Student: The target is a response regulator transcription factor from Thiotrichales.

Target sequence: MRILIVDDHPLFREALGSLLERFYPSAAVFEVGSVEEAAGVVRQYAPFDLIMLDVFLPGQSGVAGLETLHASVAVETPIVIISGSDNSEMMNQALAKGARGYIAKSAGVGDVKNALHLILAGEIYISPSMLAEVRQRAEPKDPPPPNLPPPTDNSGLTPRQRDVIRLMARGLPNKSIARELNCSDGTVKLHVSAILRTLHARNRTEAVQAATRLGVL

Starting minibinder: GPTERELLRAAFDLAVEAQERSEREGTYLGGDVLIYLVKNLPEQFREDVVEMIESFGLPVDLDDEDYEFDPAEYPDVGRRVAELLRDFAALAQ

In silico complex, binder last:
Amino acid sequence: MRILIVDDHPLFREALGSLLERFYPSAAVFEVGSVEEAAGVVRQYAPFDLIMLDVFLPGQSGVAGLETLHASVAVETPIVIISGSDNSEMMNQALAKGARGYIAKSAGVGDVKNALHLILAGEIYISPSMLAEVRQRAEPKDPPPPNLPPPTDNSGLTPRQRDVIRLMARGLPNKSIARELNCSDGTVKLHVSAILRTLHARNRTEAVQAATRLGVL
Amino acid sequence: GPTERELLRAAFDLAVEAQERSEREGTYLGGDVLIYLVKNLPEQFREDVVEMIESFGLPVDLDDEDYEFDPAEYPDVGRRVAELLRDFAALAQ
């Protein structure tokens, strides 16, 4: 199996290459920093089973790079887009131009593994969060019924996780959160981990910022 | 000896493996291992290792001051962490 990574971010490319070798130990993983280099590598080492293309490459937008690579590869070679943002418009453009999936760079390891499994099986990957957004845009939102309270939370957090993120926002360390909620340190750590995953936050500061934007705080 | 690139990759491999183990076992040991690793790295490599871990949204609070990891209590994981830290220290010189 041959996989090509097209990304000019060295640390992300190293991390992604590591994941691919972990998921597919017998795969040959090729790495290039530009669409032009990718086209050359594809001509020299065809066929490829998968191409992973970053949206933000120097000198070319990722969607335009997708069109360029399609001209160089077999029709059946799946090209998946990697993006630094959860932009549904960019995802829709990529899918409309034949991408077999769209993965946020901040996607968890399990999401990357699931995406690759589906794409290599011939499916199109849409993340659950992006799928929910696409459904909402395809179906007009109904106004809330009269006399209902305003929506207070669309974060995906459990009630307990909302308690935890509010205490995180106050600057409390995990031991202090555990005392406030009368639970173990380990339980708090698992809640914090789940909060980071649910909010797609890279760290505590980003989780608090995301929760603020969603109105949980 | 290993290059910086090889060590950064090995640190990321450990990060992924530790998180997968923690998810299977329902524990936070993997998070505590990563916090220990990051806090004991030479400063010049710390930001790069954190960037790799955070790039894939590994759900670890790397600023947690209350981590519970003693390498002596986990000989398999503790050895791997100690070897990485030793190799990073050698590159820092």
């Amino acid at each position: 199996m041959r996989i090509l990574i097209v990304d000019d971010h060295p640390l992300f490319r190293e991390a992604l290459g590591s994941l691919l070798e972990r998921f597919y130990p017998s795969a040959a993983v090729f790495e290039v920093g530009s669409v032009e280099e990718a086209a050359g590598v594809v001509r020299q080492y065809a066929p490829f089973d998968l191409i992973m293309l970053d949206v933000f490459l120097p000198g070319q937008s990722g969607v335009a790079g997708l069109e360029t690579l399609h001209a160089s590869v077999a029709v059946e070679t799946p090209i998946v887009i990697i993006s630094g943002s959860d932009n549904s418009e960019m995802m829709n453009q990529a899918l409309a131009k034949g991408a077999r999936g769209y993965i946020a760079k901040s996607a968890g390891v399990g999401d990357v593994k699931n995406a690759l499994h589906l794409i290599l099986a011939g499916e199109i990957y849409i993340s659950p969060s992006m799928l929910a957004e696409v459904r909402q845009r395809a179906e007009p939102k109904d106004p809330p019924p009269p006399n209902l309270p305003p929506p207070t939370d669309n974060s995906g957090l459990t009630p307990r996780q909302r308690d935890v993120i509010r205490l995180m926002a106050r600057g409390l360390p995990n031991k202090s959160i555990a005392r406030e909620l009368n639970c173990s340190d380990g339980t708090v750590k698992l809640h914090v981990s789940a909060i980071l995953r649910t909010l797609h936050a890279r760290n505590r500061t980003e989780a608090v910022q995301a929760a603020t934007r969603l109105g949980v705080l | 000896g290993p290059t910086e690139r090889e060590l950064l990759r090995a640190a990321f491999d450990l990060a992924v493996e530790a998180q997968e183990r923690s998810e299977r076992e329902g524990t936070y040991l993997g998070g505590d291992v990563l916090i220990y690793l990051v806090k004991n790295l030479p400063e010049q490599f710390r930001e790069d290792v954190v960037e790799m871990i955070e790039s894939f949204g590994l759900p670890v609070d790397l600023d947690d001051e209350d981590y519970e990891f003693d390498p002596a209590e986990y000989p398999d994981v503790g050895r791997r962490v100690a070897e990485l830290l030793r190799d990073f220290a050698a590159l820092a010189q």

All structures and binding outcomes here are computed predictions, not measurements.

The first step makes Arg9→His, Glu23→Tyr and Asp64→Ser in the binder. Arg9 forms salt bridges with target Glu14 and Glu21, Glu23 pairs with target Arg197, and Asp64 hydrogen-bonds to target Asn174. Does binding survive intact?

Tutor: No, it is predicted to weaken sharply, with no reliable bound pose. Histidine is shorter than arginine and mostly neutral, so lost charge pairing is plausible, though any of the mutations could contribute. The start remains the working design.

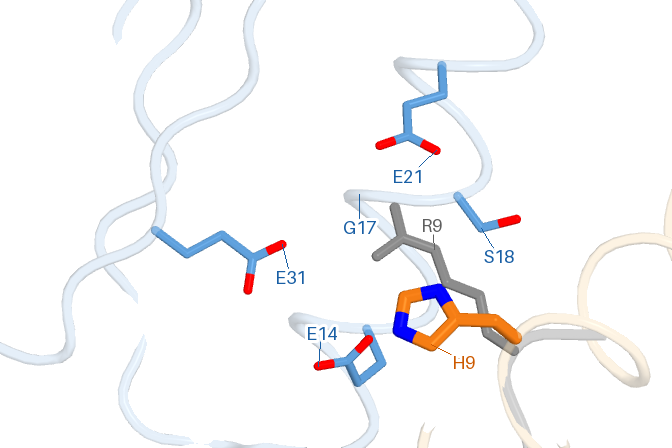
Binder Arg9→His, with the old side chain gray and the new one orange, near target Glu14, Ser18 and Glu21 in blue. Dashes in these pictures mark polar contacts in a single prediction; the description keeps to bonds found in a majority of the models.

Student: Arg9→His now comes with Val16→Phe, Glu20→Asp and Asp48→Leu. Binder Val16 rests against target Leu19, Arg22 and Val109, Glu20 pairs with target Arg22, and Asp48 touches target Leu11. Good idea or bad idea for binding?

Tutor: Bad idea; predicted binding drops steeply, and the binder's placement is uncertain. Both steps remove Arg9, which casts suspicion on that loss, but phenylalanine might also crowd the space valine fills.

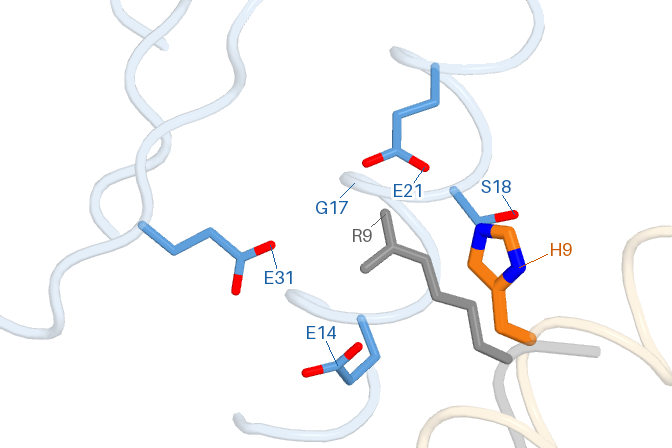
Binder Arg9→His beside target Glu14, Gly17 and Glu21.

Student: Next are Tyr28→Asn, Asp48→Glu, Val60→Ala and Asp76→Glu. Binder Tyr28 lies against target Lys189 and Leu190, Asp48 meets target Leu11, Val60 grazes target Leu196 and Arg202, and Asp76 has no lasting contact. Does this variant enhance binding?

Tutor: No, it greatly reduces predicted binding, and no dependable complex emerges. Asparagine may be too small to replace the ring lying along the lysine, although that mutation isn't isolated.

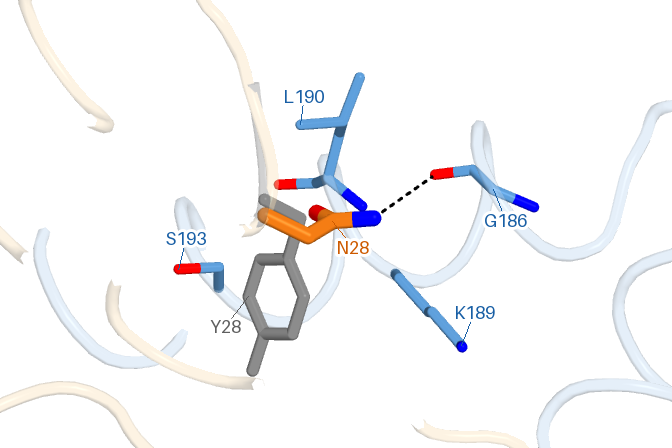
Binder Tyr28→Asn with target Lys189, Leu190 and Ser193.

Student: Could you check whether Val16→Tyr, Met52→Glu and Phe56→Met give the target a stronger partner? Binder Val16 sits by target Leu19, Met52 covers target Leu11, Glu14 and Ala15, and Phe56 nestles among target Phe12, Ala15, Leu16 and Leu19.

Tutor: A much weaker one is predicted, with no trustworthy pose. This target surface is largely hydrophobic, so it probably disfavors glutamate, especially beside its own Glu14. Losing the aromatic ring at 56 could add to the cost.

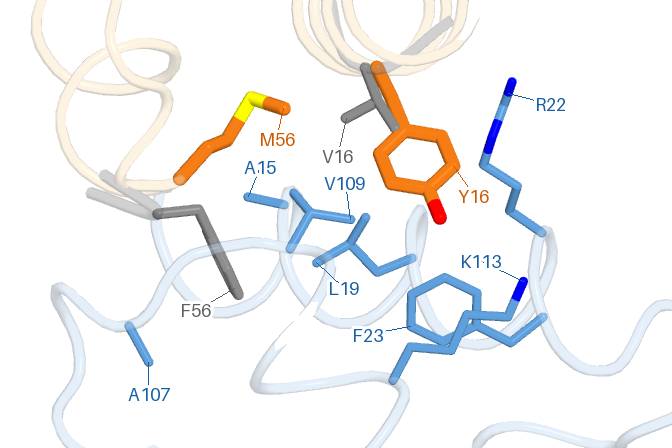
Binder Phe56→Met and Val16→Tyr with target Ala15, Leu19, Arg22 and Val109.

Student: Do Arg5→Lys and Asp66→Phe strengthen the binder's hold? Its Arg5 pairs with target Glu14 and Glu31, while Asp66 touches target Lys175 and makes a backbone hydrogen bond to target Lys189.

Tutor: Yes, predicted binding strengthens, and both enter the working design. Lys5 keeps the bridge to target Glu14. Phe66 keeps the backbone bond and lies against target Asp185 and Lys189, while binder Asp61 gains a hydrogen bond to target Asn174. The new packing may help, but neither mutation can be credited alone.

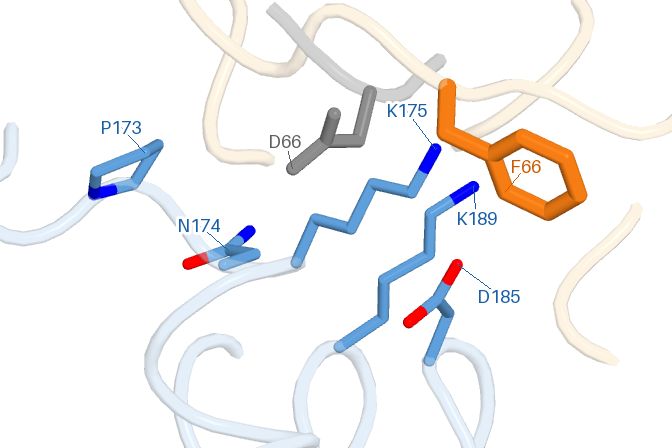
Binder Asp66→Phe near target Lys175, Asp185 and Lys189.

Student: Does binding survive Glu17→Gln, Glu20→Gln, Tyr28→Phe and Glu51→Asp intact? Binder Glu17 and Glu20 both pair with target Arg22, Tyr28 contacts target Lys189 and Leu190, and Glu51 hydrogen-bonds to target His9 and touches target Leu11.

Tutor: No, modelled binding weakens greatly, leaving the interface unresolved. The mutations look conservative, but neutralizing both partners of target Arg22 may be costly, as may removing the tyrosine hydroxyl.

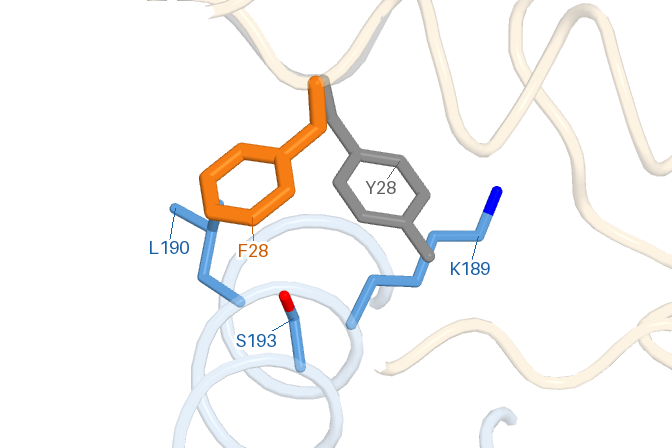
Binder Tyr28→Phe beside target Lys189, Leu190 and Ser193.

Student: Ala18→Leu, Pro59→Asp, Phe66→Asp and Tyr67→Phe: good idea or bad idea? Binder Ala18 has no stable contact, Pro59 meets target Ser193 and Arg197, Phe66 touches target Asp185 and Lys189, and Tyr67 brushes that lysine.

Tutor: Good idea; predicted affinity rises, and all four join the working design. Asp59 rests against target Leu196, and the restored Asp66 hydrogen-bonds to the backbone of target Asn174, though binder Asp64 loses its packing there. Leu18 and Phe67 make little or no contact. Acidic residues may suit this basic region of the target, but the contacts don't clearly explain the gain.

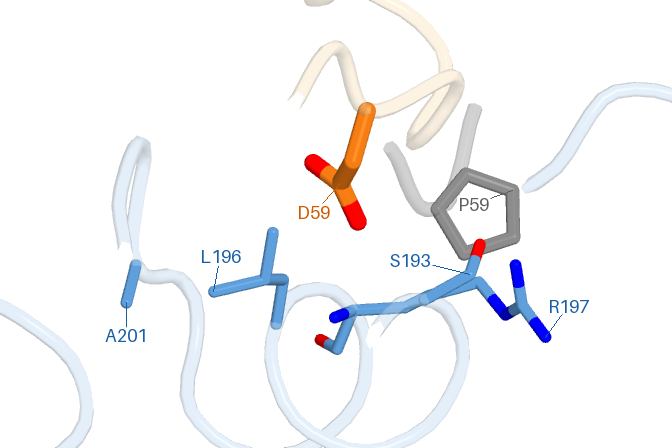
Binder Pro59→Asp with target Ser193, Leu196 and Arg197.

Student: Does the variant with Leu8→Phe, Phe12→Thr and Asp59→Val enhance binding? Binder Leu8 skims target Leu11, binder Phe12 covers target Ala15, Ser18 and Leu19, and Asp59 meets target Leu196.

Tutor: No, computed binding falls a long way, without a credible pose. Threonine probably cannot cover the target helix as the ring does, though the other mutations may share the blame.

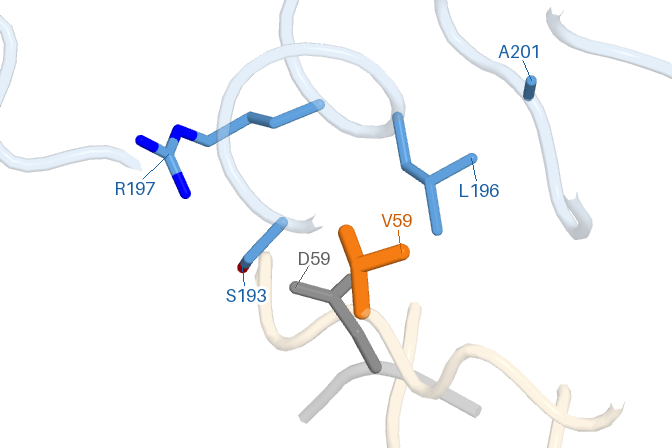
Binder Asp59→Val near target Ser193, Leu196 and Arg197.

Student: Would Glu51→Val and Asp66→Trp give the target a stronger partner? Binder Glu51 contacts target His9 and Leu11, and Asp66 bonds to the backbone of target Asn174.

Tutor: No, a roughly equivalent one is predicted, so the working design stays. Val51 retains target Leu11 but loses the histidine, and Trp66 spreads over target Lys189, Val192, Ser193 and Leu196. The binder shifts, adding contacts with target Ala169, Arg170 and Arg204. Gains and losses may cancel.

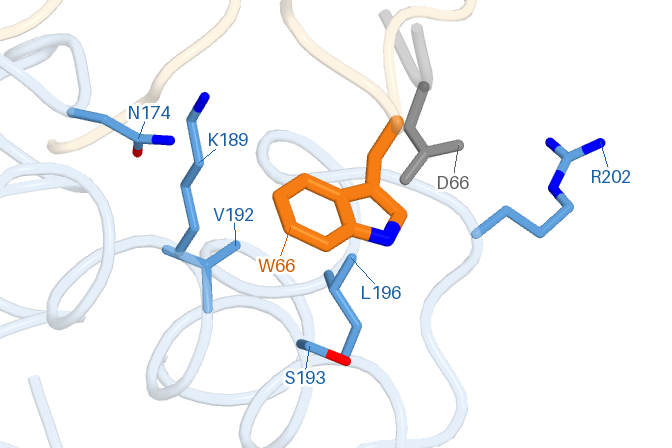
Binder Asp66→Trp with target Asn174, Lys189, Val192 and Leu196.

Student: Do Phe12→Val, Val16→Ala, Tyr28→Asp and Ala72→Ser strengthen the hold? Binder Phe12 and Val16 share target Leu19, Tyr28 leans on target Lys189, and Ala72 has no persistent contact.

Tutor: No, binding is expected to get far weaker, and the new contacts are uncertain. Shrinking side chains on neighboring helical turns, along with Tyr28, likely removes much of the hydrophobic packing.

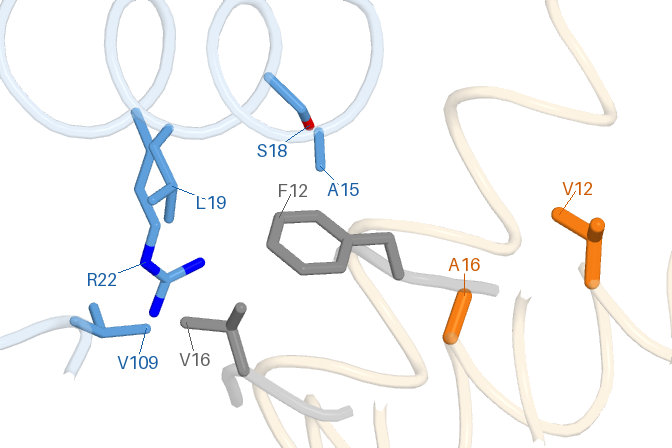
Binder Val16→Ala and Phe12→Val facing target Ala15, Leu19 and Val109.

Student: Does binding come through Glu51→Trp, Phe56→Ile and Asp66→Glu intact? Binder Glu51 bonds to target His9 and Asp66 to target Asn174, while Phe56 occupies its hydrophobic patch, now including target Val112.

Tutor: No, it weakens severely in the prediction, and no clear pose appears. Branched isoleucine may fit the patch less well than a flat ring, and tryptophan could be too bulky at 51.

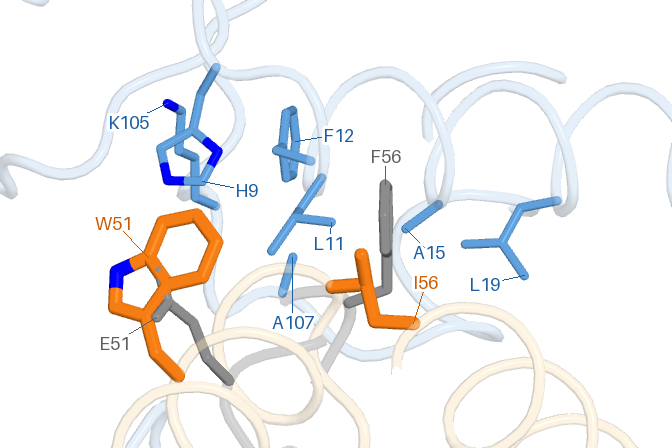
Binder Phe56→Ile and Glu51→Trp with target His9, Leu11, Phe12 and Leu19.

Student: What about Asp48→Val and Ser55→Tyr, good or bad for binding? The old residues touch target Leu11 and target Phe12, respectively.

Tutor: Bad; predicted binding plunges, and the binder cannot be placed reliably. Tyrosine may not fit where serine does, but its effect can't be separated from the valine's.

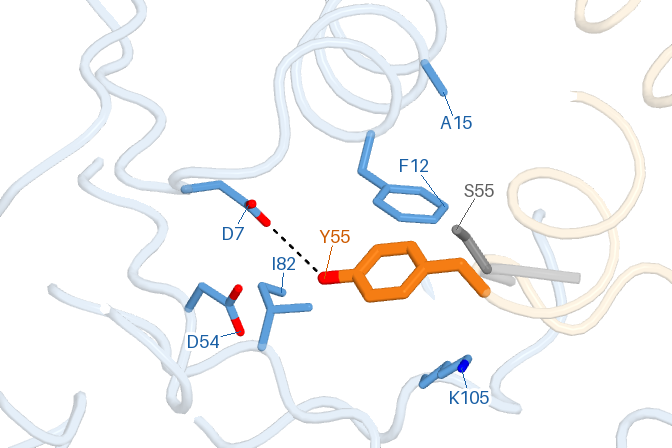
Binder Ser55→Tyr near target Phe12, Ala15 and Lys105.

Student: Does combining Lys5→Arg, Leu34→Arg and Glu54→Gly enhance binding? Binder Lys5 pairs with target Glu14, Leu34 makes no consistent contact, and Glu54 touches target Arg202.

Tutor: Yes, it enhances predicted binding, and this becomes the working design. Arg5 keeps the same salt bridge, while Arg34 and Gly54 have no regular target partner. However, binder Phe56 and Gly57 gain backbone-to-backbone hydrogen bonds with target Lys105 and Ser106, and binder Asp66 settles against target Asn174. Glycine's flexibility might let the adjoining loop fit better, though it isn't tested alone.

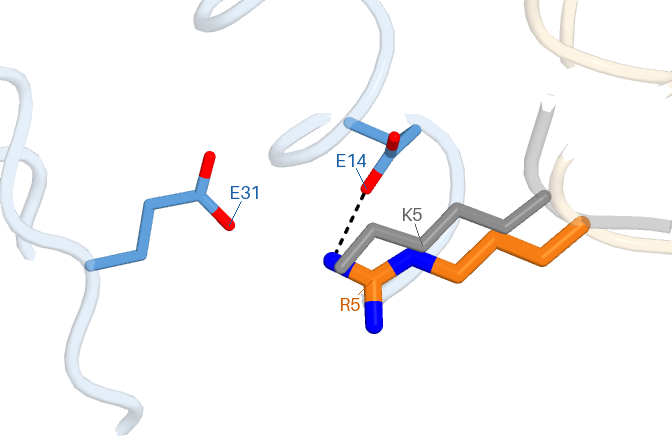
Binder Lys5→Arg with target Glu14 and Glu31.

Student: Could you check whether Phe56→Gly and Asp64→Trp make a stronger partner? Binder Phe56 has its hydrophobic patch and backbone bonds, while Asp64 bonds to target Asn174 and pairs with target Arg204.

Tutor: They make a far weaker predicted partner, with no settled pose. Glycine presumably leaves the patch uncovered, and tryptophan cannot form the salt bridge.

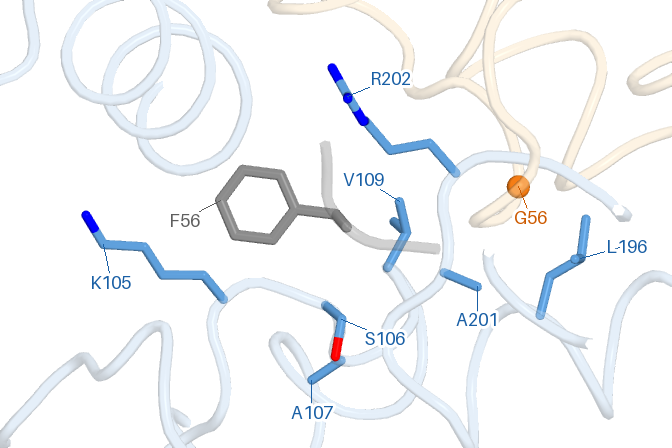
Binder Phe56→Gly near target Lys105, Ser106 and Val109.

Student: Do Arg9→Leu, Asp48→Ser and Glu68→Met strengthen the hold? Binder Arg9 bridges target Glu14 and Glu21, Asp48 touches target Leu11, and Glu68 pairs with target Lys175 but sits near the like-charged target Asp185.

Tutor: No, predicted binding gets weaker. Leu9 merely rests on target Glu14, while Ser48 and Met68 hardly reach target Leu11 and Lys189, respectively. The lost salt bridges probably outweigh any relief from repulsion, consistent with the earlier Arg9 replacements.

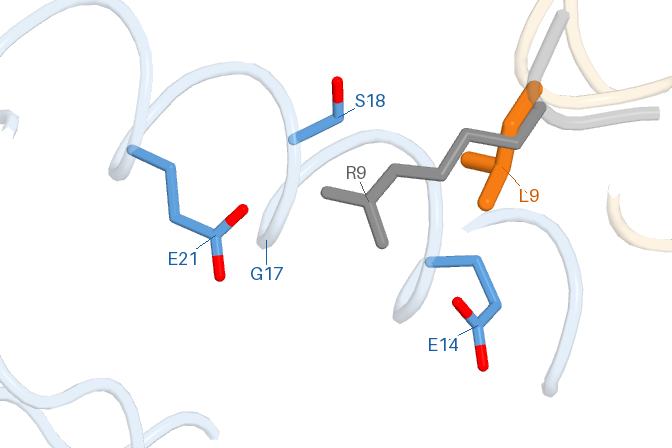
Binder Arg9→Leu beside target Glu14, Ser18 and Glu21.

Student: Which design is best overall?

Tutor: The working design from the Lys5→Arg, Leu34→Arg and Glu54→Gly step, predicted to bind far better than the start through a confidently modelled interface. Positions 5 and 66 have reverted, leaving Ala18→Leu, Leu34→Arg, Glu54→Gly, Pro59→Asp and Tyr67→Phe.

Final sequence: GPTERELLRAAFDLAVELQERSEREGTYLGGDVRIYLVKNLPEQFREDVVEMIGSFGLDVDLDDEDFEFDPAEYPDVGRRVAELLRDFAALAQ

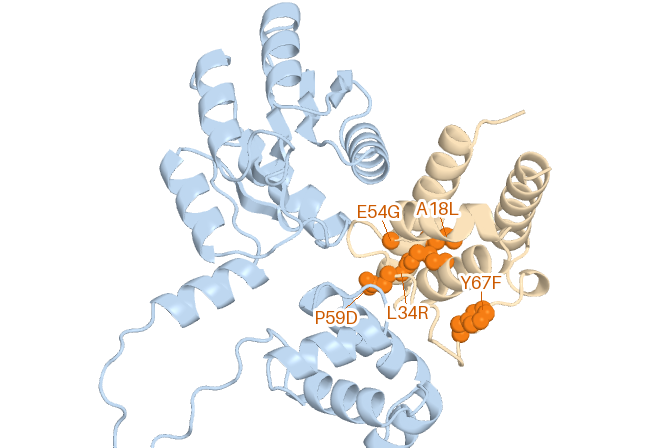
The final complex, with the target pale blue, the binder pale orange and side chains that differ from the start as orange spheres.

Student: So what does this target want from a binder?

Tutor: The predictions favor hydrophobic cover for the target helix spanning Leu11 to Leu19, supplied by the binder's aromatic Phe12 and Phe56, compact Val16 and flexible Met52. Around it they favor complementary charges: positive binder residues at 5 and 9 facing target Glu14, with Arg9 also reaching target Glu21, and binder Glu20 facing target Arg22.

On the target's other contact surface, they favor binder Tyr28 and Asp32 against target Lys189, and an acidic binder loop from Asp59 to Glu68 engaging target Asn174, Lys175, Ser193 and Arg204. Glycine at binder position 54 may help nearby backbone bonding, while positions 51 and 66 tolerate some variety.

Because the mutations come in groups, these individual preferences are inferences. Still, the predictions argue against replacing binder Arg9 or Tyr28, removing the rings at 12 and 56, resizing Val16, putting charge at 52 or adding bulk at 55.